Client: The target is the host attachment protein from Oceanospirillaceae.

Target sequence: MSTTWILAASRSQARVFSADTPSADLAEIEQLQHEEGRLHEGDLVSDGPGISSGVAGRGGNQMQRDETARRQESELFARQLCDLLDEGLQQKRFDQLYLLCEPGFLGLIRPLLSTAVKQHLKSEVQKNLVARSAQEIRAALPQYL

Starting binder: DGLEFEFDGIQVRIELDPDFDLGIQEYFLFSFEYDGEQENNSVSAKDLDDARAYVEDFIRNLQ

Computed backbone of the complex, before any changes:
């Protein structure tokens, strides 16, 4: 018997599902949220919300700094997810992994995946499905895992 | 530098992932357009024949 983990992730949220057989339905086993407190504390170069209510496309310096902070927060979350996968693999909690994630965030995750986890990676689906039901996520995957 | 074929009226492209990890498995990138949407995915397989079988099954599951 092989156990499959499915990680559905976005920059702000991740959900881990498990399937004990190739045709099993998904059971959600973990949910993670991105570290909101660090993003807000580290975003000192952004002025208050009142600026964002004005005109889209503010000054170039502020847009560049906001993007840098957002990327750094996304990279921290990606590392957290990769650590979770490493730990799960080390504890032998899965034999096969599916990764469901939009291309931008996937690009942050892939370089951080350990060689060991990559050897168990079956497929990457480049879609953000994290908000979908377990049933909808299962339907986006092959009939037999 | 890739394989292109048609399956169920859908034009499919498969290519080897240049950043693949060395082992008994290769990583393949596959893409196709379905119902106006671009699909870009990957699969780990022993060879192209197994990757193609996975992609054909993936397409069947889209209905």
């Amino acid at each position: 018997m092989s156990t499959t983990w499915i990680l559905a992730a976005s920059r702000s949220q991740a959900r881990v599902f498990s399937a004990d057989t190739p045709s099993a339905d998904l059971a959600e086993i973990e949910q993670l949220q991105h570290e909101e407190g660090r993003l807000h504390e580290g975003d000192l170069v952004s002025d208050g919300p009142g600026i964002s209510s004005g005109v889209a496309g503010r000054g170039g310096n502020q847009m560049q700094r906001d993007e840098t902070a957002r990327r750094q927060e996304s990279e921290l979350f990606a590392r957290q997810l990769c650590d979770l996968l490493d730990e799960g693999l080390q504890q032998k909690r899965f034999d096969q992994l599916y990764l469901l994630c939009e291309p931008g965030f996937l690009g942050l995750i892939r370089p951080l995946l350990s060689t060991a986890v990559k050897q168990h990676l079956k497929s990457e689906v480049q879609k953000n499905l994290v908000a979908r039901s377990a049933q909808e996520i299962r339907a986006a995957l092959p009939q037999y895992l | 530098d890739g394989l292109e074929f048609e399956f169920d009226g859908i034009q499919v492209r498969i290519e080897l992932d240049p950043d693949f990890d060395l082992g008994i498995q290769e990583y393949f990138l596959f893409s196709f357009e379905y119902d106006g949407e671009q699909e870009n995915n990957s699969v780990s397989a022993k060879d192209l024949d197994d990757a193609r079988a996975y992609v054909e099954d993936f397409i069947r599951n889209l209905q």

Consultant: Every structure and change in binding described here is a computational prediction, not an experimental observation.

Client: What does the first trial, E39W+N40S in the binder, do?

Consultant: Predicted binding is about the same, so the starting binder remains the parent sequence. Binder Glu39 forms a salt bridge with target Lys127, whereas Trp39 lies against target Val125, Lys127 and Ala140. Ser40 keeps the backbone pairing with target Gln126. The new packing may offset the lost charge pair.

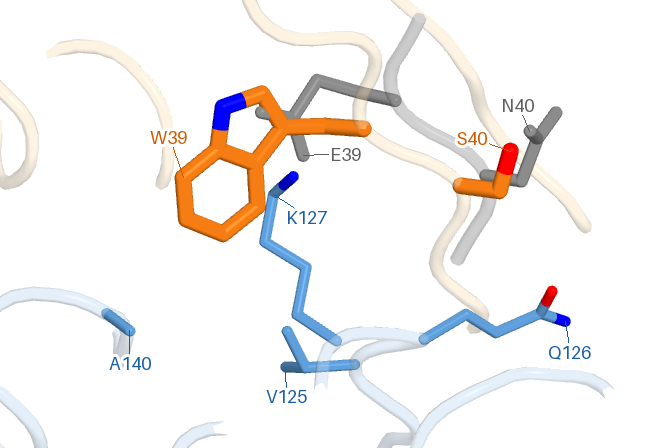
E39W+N40S near target Val125, Gln126, Lys127 and Ala140, with old side chains gray, new ones orange and target residues blue. Each close-up shows one of several predicted models, with close polar atoms joined by dashes; the discussion ignores those that don't recur across predictions.

Client: What about V43R, on the same binder strand?

Consultant: It is predicted to bind more weakly. Val43 only grazes target Lys122 and Ser123. Arg43 reaches a hydrogen bond with target Tyr98 but brings positive charge beside Lys122, which loses contacts with binder Ser44 and Tyr54. Repulsion or crowding could be responsible.

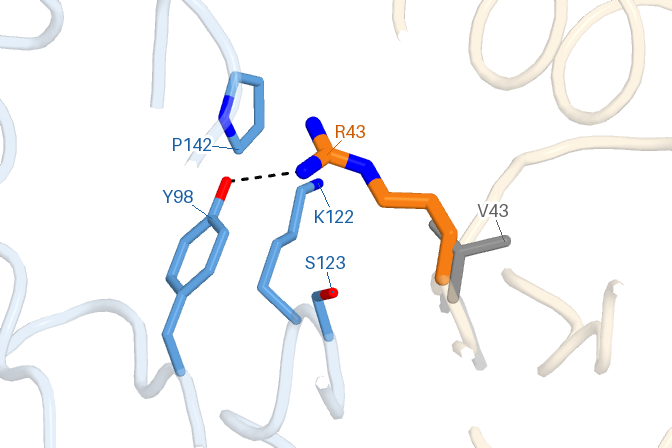
V43R with target Tyr98, Lys122 and Ser123.

Client: How does N40G+N61R fare?

Consultant: Weaker binding is predicted. Gly40 preserves the backbone pairing. On the binder's helix, Asn61 hydrogen-bonds to the backbone of target Ala139 and Leu141; Arg61 keeps only the Leu141 bond and adds packing, but approaches the like-charged target Arg138. Either substitution could carry the cost.

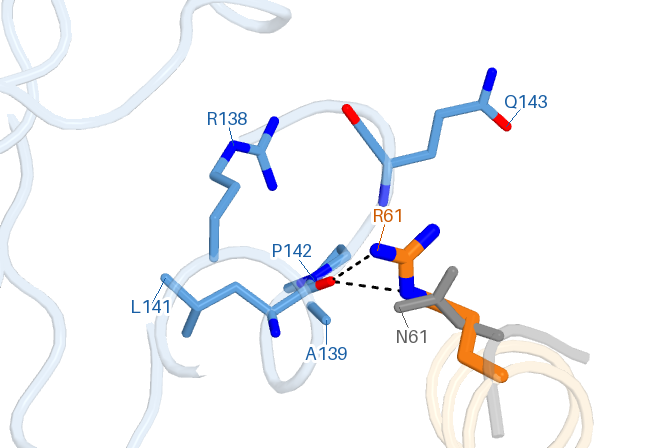
N61R with target Arg138, Ala139 and Leu141.

Client: And L22V, in a binder loop?

Consultant: This variant is predicted to bind more tightly and becomes the parent sequence. Leu22 hardly reaches target Gln119, while Val22 rests against Lys118 and Gln119, and binder Phe20 gains contact with target Leu121. The shorter, branched side chain may let the loop settle closer.

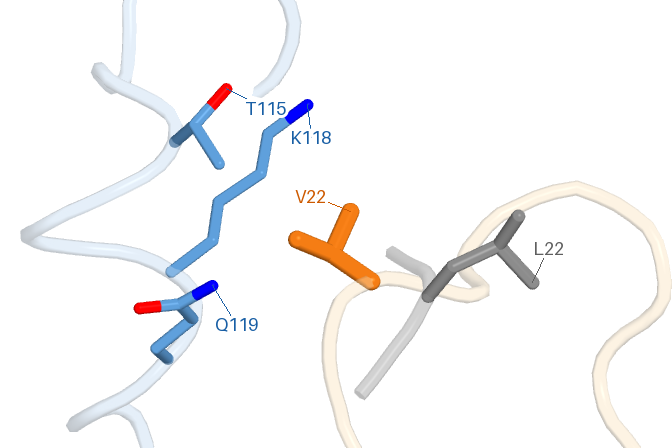
L22V with target Lys118 and Gln119.

Client: What happens with E39R+V43L?

Consultant: It is predicted to bind much more weakly, with no reliable placement on the target. Arg39 replaces the acidic partner of target Lys127 with a positive charge, and Leu43 enlarges a valine that sits against target Lys122. Both are plausible problems, but this trial cannot separate them.

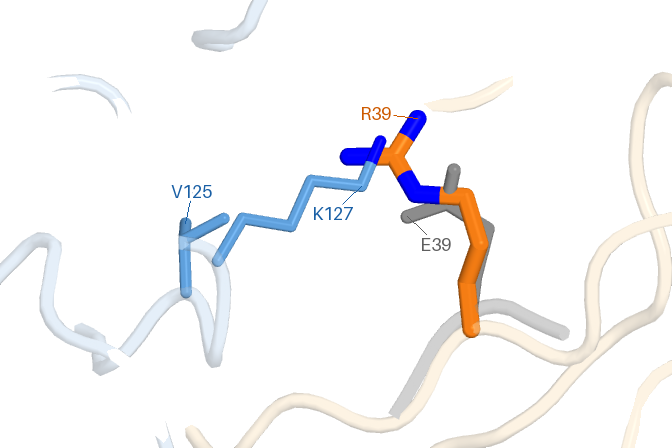
E39R laid onto the parent's pose, with target Val125 and Lys127.

Client: What does V22Q+E39Q+S44Y give?

Consultant: The model predicts weaker binding. Gln22 adds hydrogen bonds to the target backbone at Lys118 and Leu121, and Tyr44 adds packing on Leu121 and Lys122. However, Gln39 reduces the Lys127 salt bridge to a hydrogen bond, and binder Phe20 and Tyr27 lose contact with Leu121. Those losses may outweigh the gains.

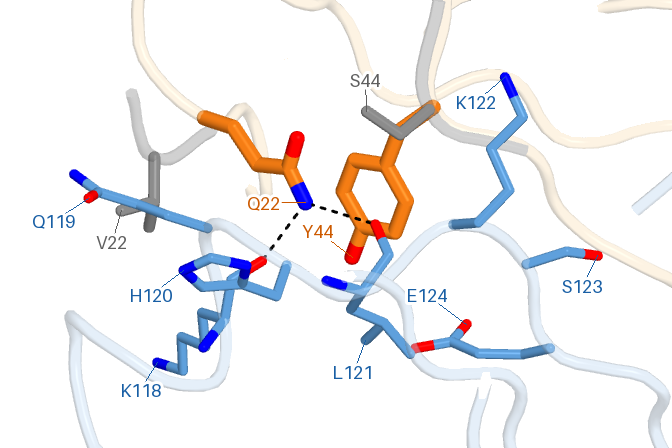
S44Y and V22Q with target Lys118, Gln119, Leu121 and Lys122.

Client: And Y27G+Y54E+N61Y?

Consultant: Predicted binding is far weaker, and no dependable pose emerges. In the parent sequence, Tyr27 covers target Leu121 and hydrogen-bonds to Glu124, while Tyr54 lies against target Lys122 and Pro142 and bonds to Ser123. Removing both rings probably strips important packing, although losing Asn61's bonds to the target backbone may matter too.

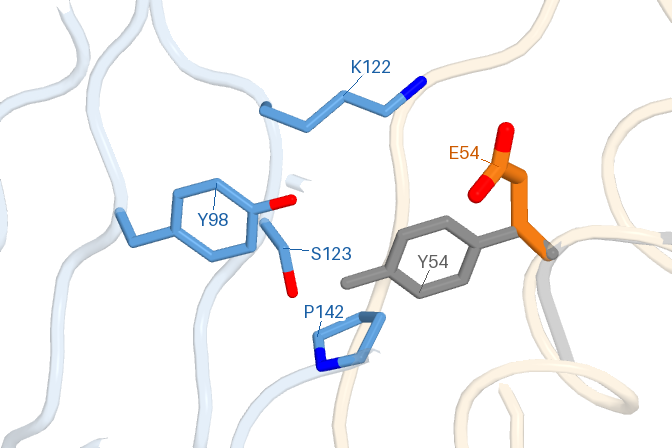
Y54E laid onto the parent's pose, with target Lys122, Ser123 and Pro142.

Client: How about V22N+N61R?

Consultant: This pair is predicted to bind more weakly. Asn22 retains Val22's contact with target Gln119 but not with Lys118. Arg61 again gives up the bond to target Ala139 and sits near Arg138. Both positions lose something, so neither takes the blame alone.

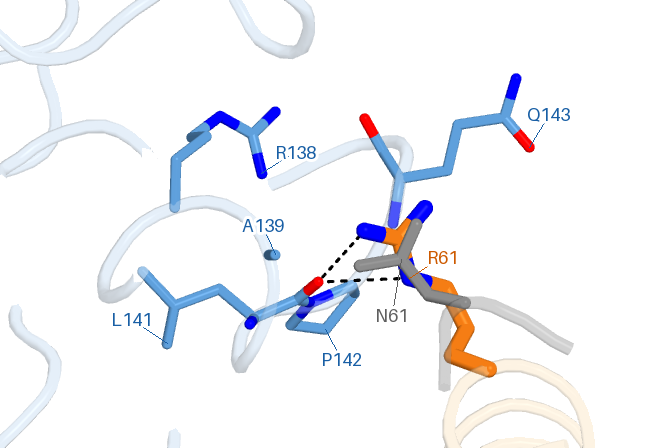
N61R with target Arg138, Leu141, Pro142 and Gln143.

Client: What comes of F20N+N40L+D57E?

Consultant: Much weaker binding is expected. The Phe20 ring lies against target Arg110, Lys118 and Leu121, whereas small, polar Asn20 makes no lasting contact. Leu40 still bonds to target Gln126, and Glu57, like Asp57, only brushes the target. The missing ring is the likeliest cause, though binder Asn41 also leaves target Val125.

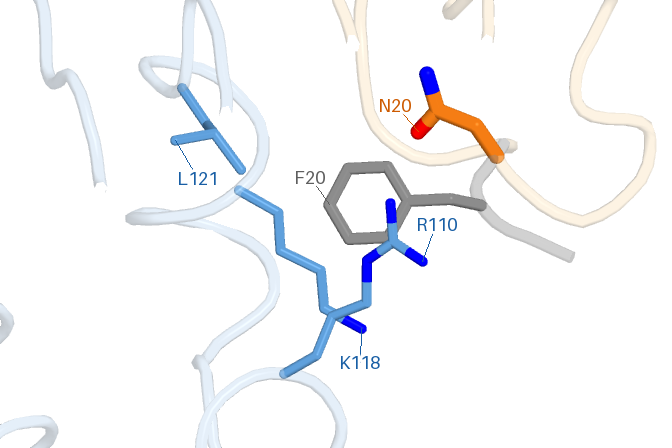
F20N with target Arg110, Lys118 and Leu121.

Client: And I24Y+D57A?

Consultant: The prediction is tighter binding, making this the parent sequence. Neither Ile24 nor Tyr24 holds a steady contact in this model, and Ala57 drops Asp57's marginal contact with target Pro142 and Gln143. The contacts do not explain the gain.

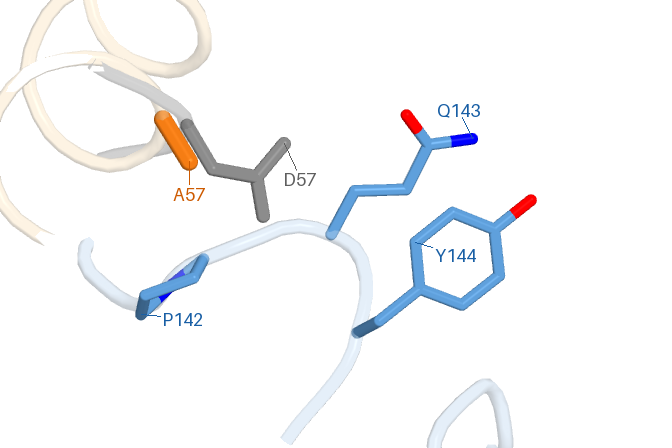
D57A with target Pro142, Gln143 and Tyr144.

Client: What does E39Y do alone?

Consultant: It is predicted to bind more weakly. Tyr39 leans on target Lys127 but cannot form Glu39's salt bridge, and a new one from binder Glu37 apparently fails to compensate. This suggests the charge at position 39 is useful, with tryptophan's broader packing earlier a possible substitute.

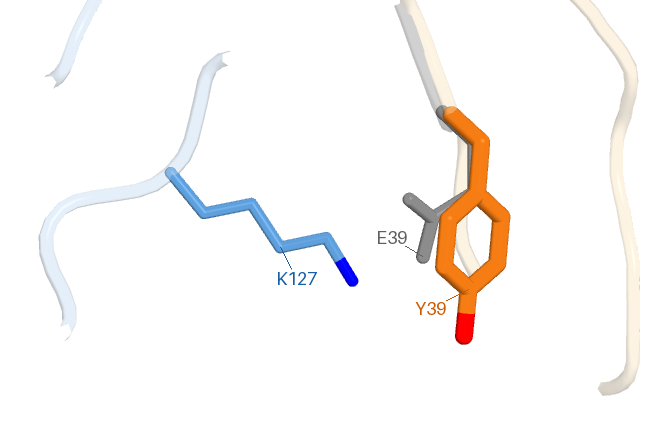
E39Y with target Lys127.

Client: And within G23Q+E39Y+N40G?

Consultant: That combination is predicted to bind far more weakly. Tyr39 again trades the salt bridge for packing, Gln23 loses Gly23's faint contact with target Gln119, and Gly40 retains a hydrogen bond to target Gln126. Binder Ser44 also loses its bond to target Leu121. Altered backbone flexibility at positions 23 and 40 may add to the cost.

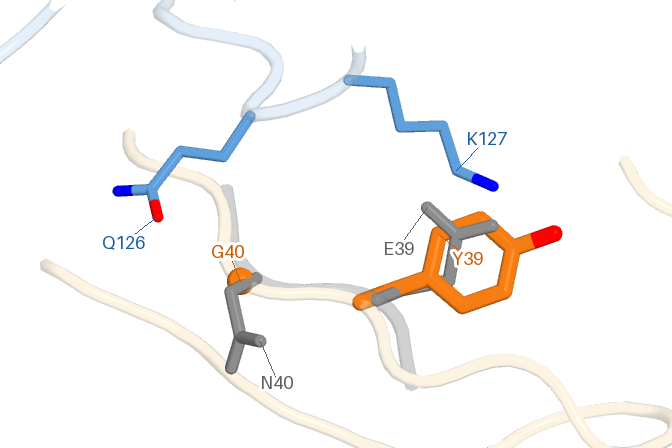
N40G and E39Y with target Gln126 and Lys127.

Client: What about V22T+E37M+E39Y?

Consultant: Binding is again predicted to be much weaker. Thr22, a polar counterpart of valine, only skims target Lys118, where Val22 sits snugly. Uncharged Met37 cannot supply the replacement salt bridge seen with E39Y alone, so target Lys127 has no acidic partner. Both effects may contribute.

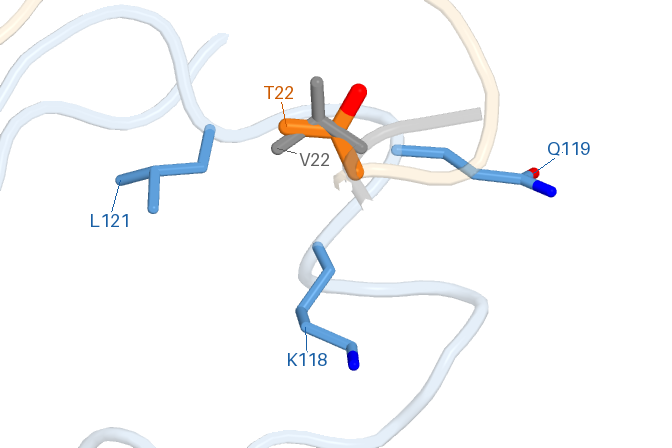
V22T with target Lys118, Gln119 and Leu121.

Client: How does N40L+N61R compare?

Consultant: Predicted binding is essentially unchanged, and the parent sequence stays. Leu40 loses the backbone pairing with target Gln126. Arg61 remains near target Arg138, but now bonds to its backbone as well as those of Ala139 and Leu141, and packs more broadly. Arginine here therefore seems tolerable in some contexts.

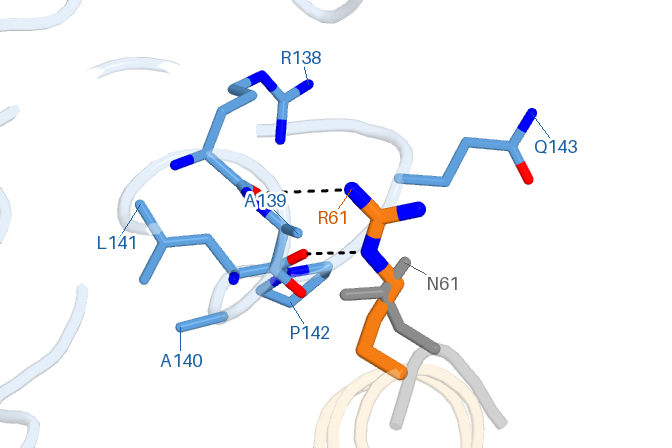
N61R with target Arg138, Ala139, Leu141 and Pro142.

Client: What does G2P+L29R+N40I do?

Consultant: It is predicted to bind more tightly and is carried forward as the parent sequence. Positions 2 and 29 make no steady target contact before or after. Ile40 keeps the backbone pairing with target Gln126 and adds packing against it, and its branched shape suits a strand. Binder Asp21 gains a bond to target Lys118, while Ser42 loses some bonding to target Glu124. No single substitution can be credited.

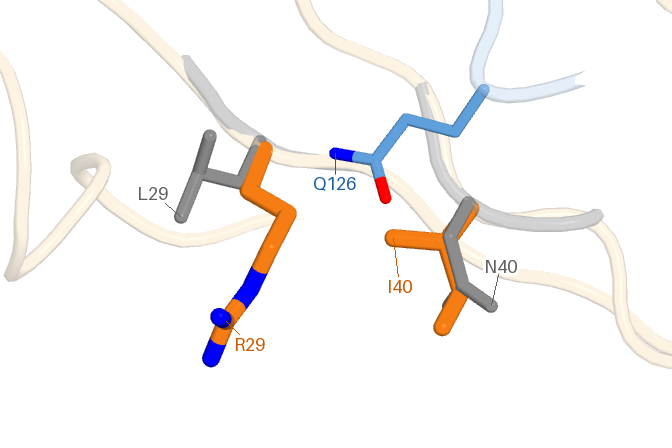
N40I and L29R with target Gln126.

Client: And F20P+Y24F+Y27F?

Consultant: Weaker binding is predicted. Pro20 loses Phe20's contacts with target Arg110 and Lys118. In this parent sequence, Tyr24 hydrogen-bonds to the backbone of target Leu121, and Tyr27 to target Glu124. The phenylalanines still touch the target but lack hydroxyls and make neither bond. Binder Asp19's new salt bridge with Arg110 seems insufficient compensation.

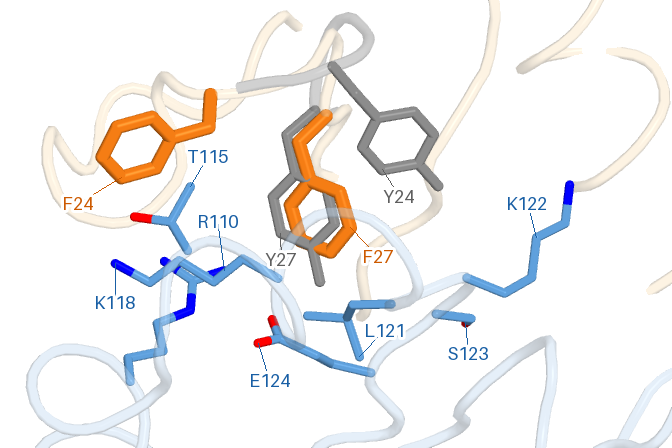
Y27F and Y24F with target Lys118, Leu121 and Glu124.

Client: What about V43Q?

Consultant: The model predicts far weaker binding and finds no trustworthy pose. Val43 makes only light contact with target Lys122 and Ser123, so lost contacts explain little. Since every tested replacement, including arginine and leucine, appears in a variant predicted to be weaker, valine's compact, branched shape may support the pairing strand.

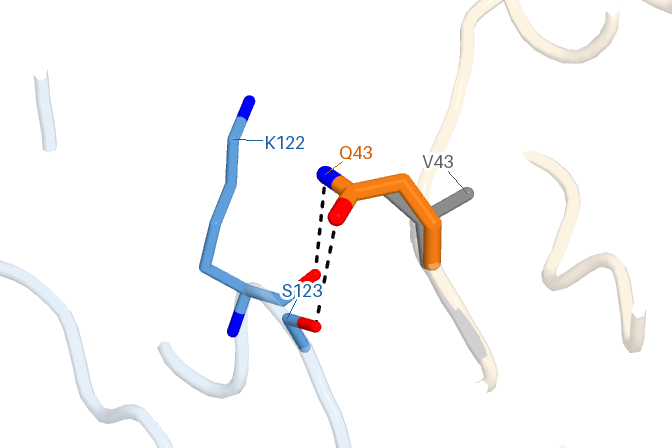
V43Q with target Lys122 and Ser123.

Client: And N41F?

Consultant: It is predicted to bind much more weakly. Phe41 still lies against target Val125 but cannot make Asn41's hydrogen bond to the Gln126 backbone. Binder Asp21, Val22 and Tyr24 also lose contacts. The bulky ring may be shifting the binder, since earlier variants lose that bond at less cost.

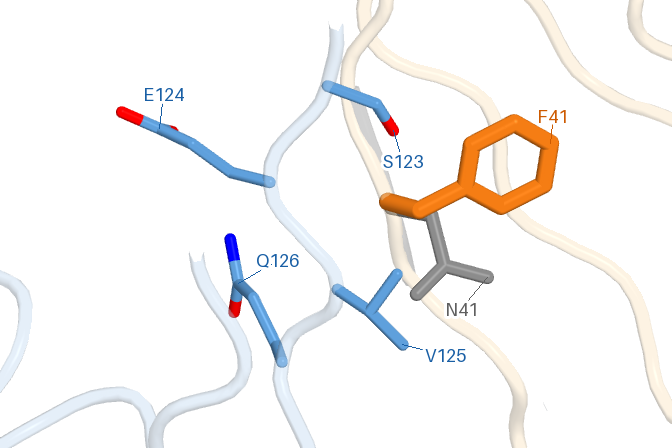
N41F with target Val125 and Gln126.

Client: How does F20I+Y27N+N61H fare?

Consultant: Far weaker binding is predicted. Ile20 keeps contact with target Arg110 but not Lys118, Asn27 loses Tyr27's hold on target Leu121 and Glu124, and His61 bonds to target Leu141 but not Ala139. Losing both aromatic rings probably matters, though the substitutions are not separated.

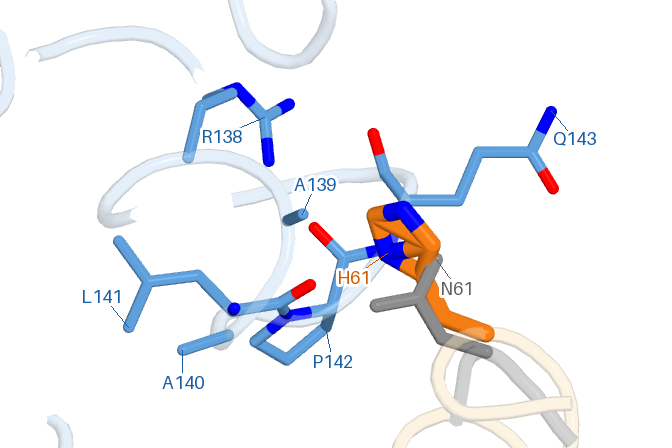
N61H with target Ala139, Leu141, Pro142 and Gln143.

Client: Which design is best overall?

Consultant: The one carrying G2P+L22V+I24Y+L29R+N40I+D57A, which is predicted to bind much more tightly than the starting binder, with a confidently modelled interface.

Final sequence: DPLEFEFDGIQVRIELDPDFDVGYQEYFRFSFEYDGEQEINSVSAKDLDDARAYVEAFIRNLQ

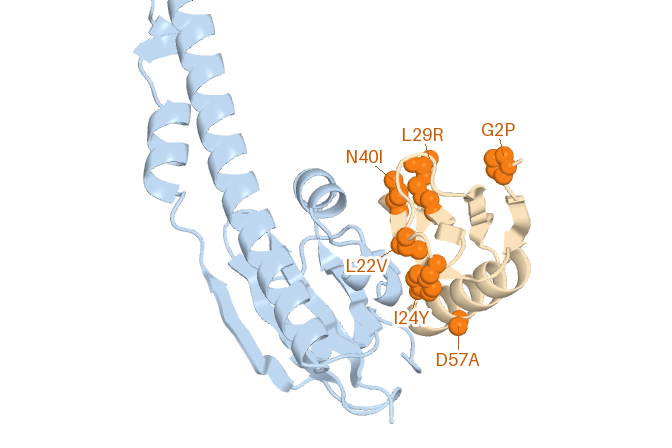
The final complex, with the target pale blue, the binder pale orange and side chains that differ from the start as orange spheres.

Client: What does this target want from a binder?

Consultant: The predictions favor a strand whose backbone, at binder positions 40, 42 and 44, pairs with target Gln126, Glu124 and Lys122. Along it, they favor acidic Glu39 facing target Lys127, small, polar Asn41 and compact Val43. Ile40 fits, though its benefit is never isolated.

Beside that strand, the models favor hydrophobic and aromatic side chains over target Arg110, Lys118 and Leu121: binder Phe20, Val22, Tyr24 and Tyr27, with the tyrosine hydroxyls available for hydrogen bonds. On the binder's helix, Tyr54 and Phe58 cover target Pro142 and its surroundings, while Asn61 bonds to the target backbone. Binder Asp17 pairs with target Arg110.

The predictions argue against bulk at position 41, longer side chains at 43, tyrosine or positive charge at 39, and polar replacements at 22. Variants that remove the rings at 20, 27 or 54 are also disfavored, although those substitutions always come alongside others.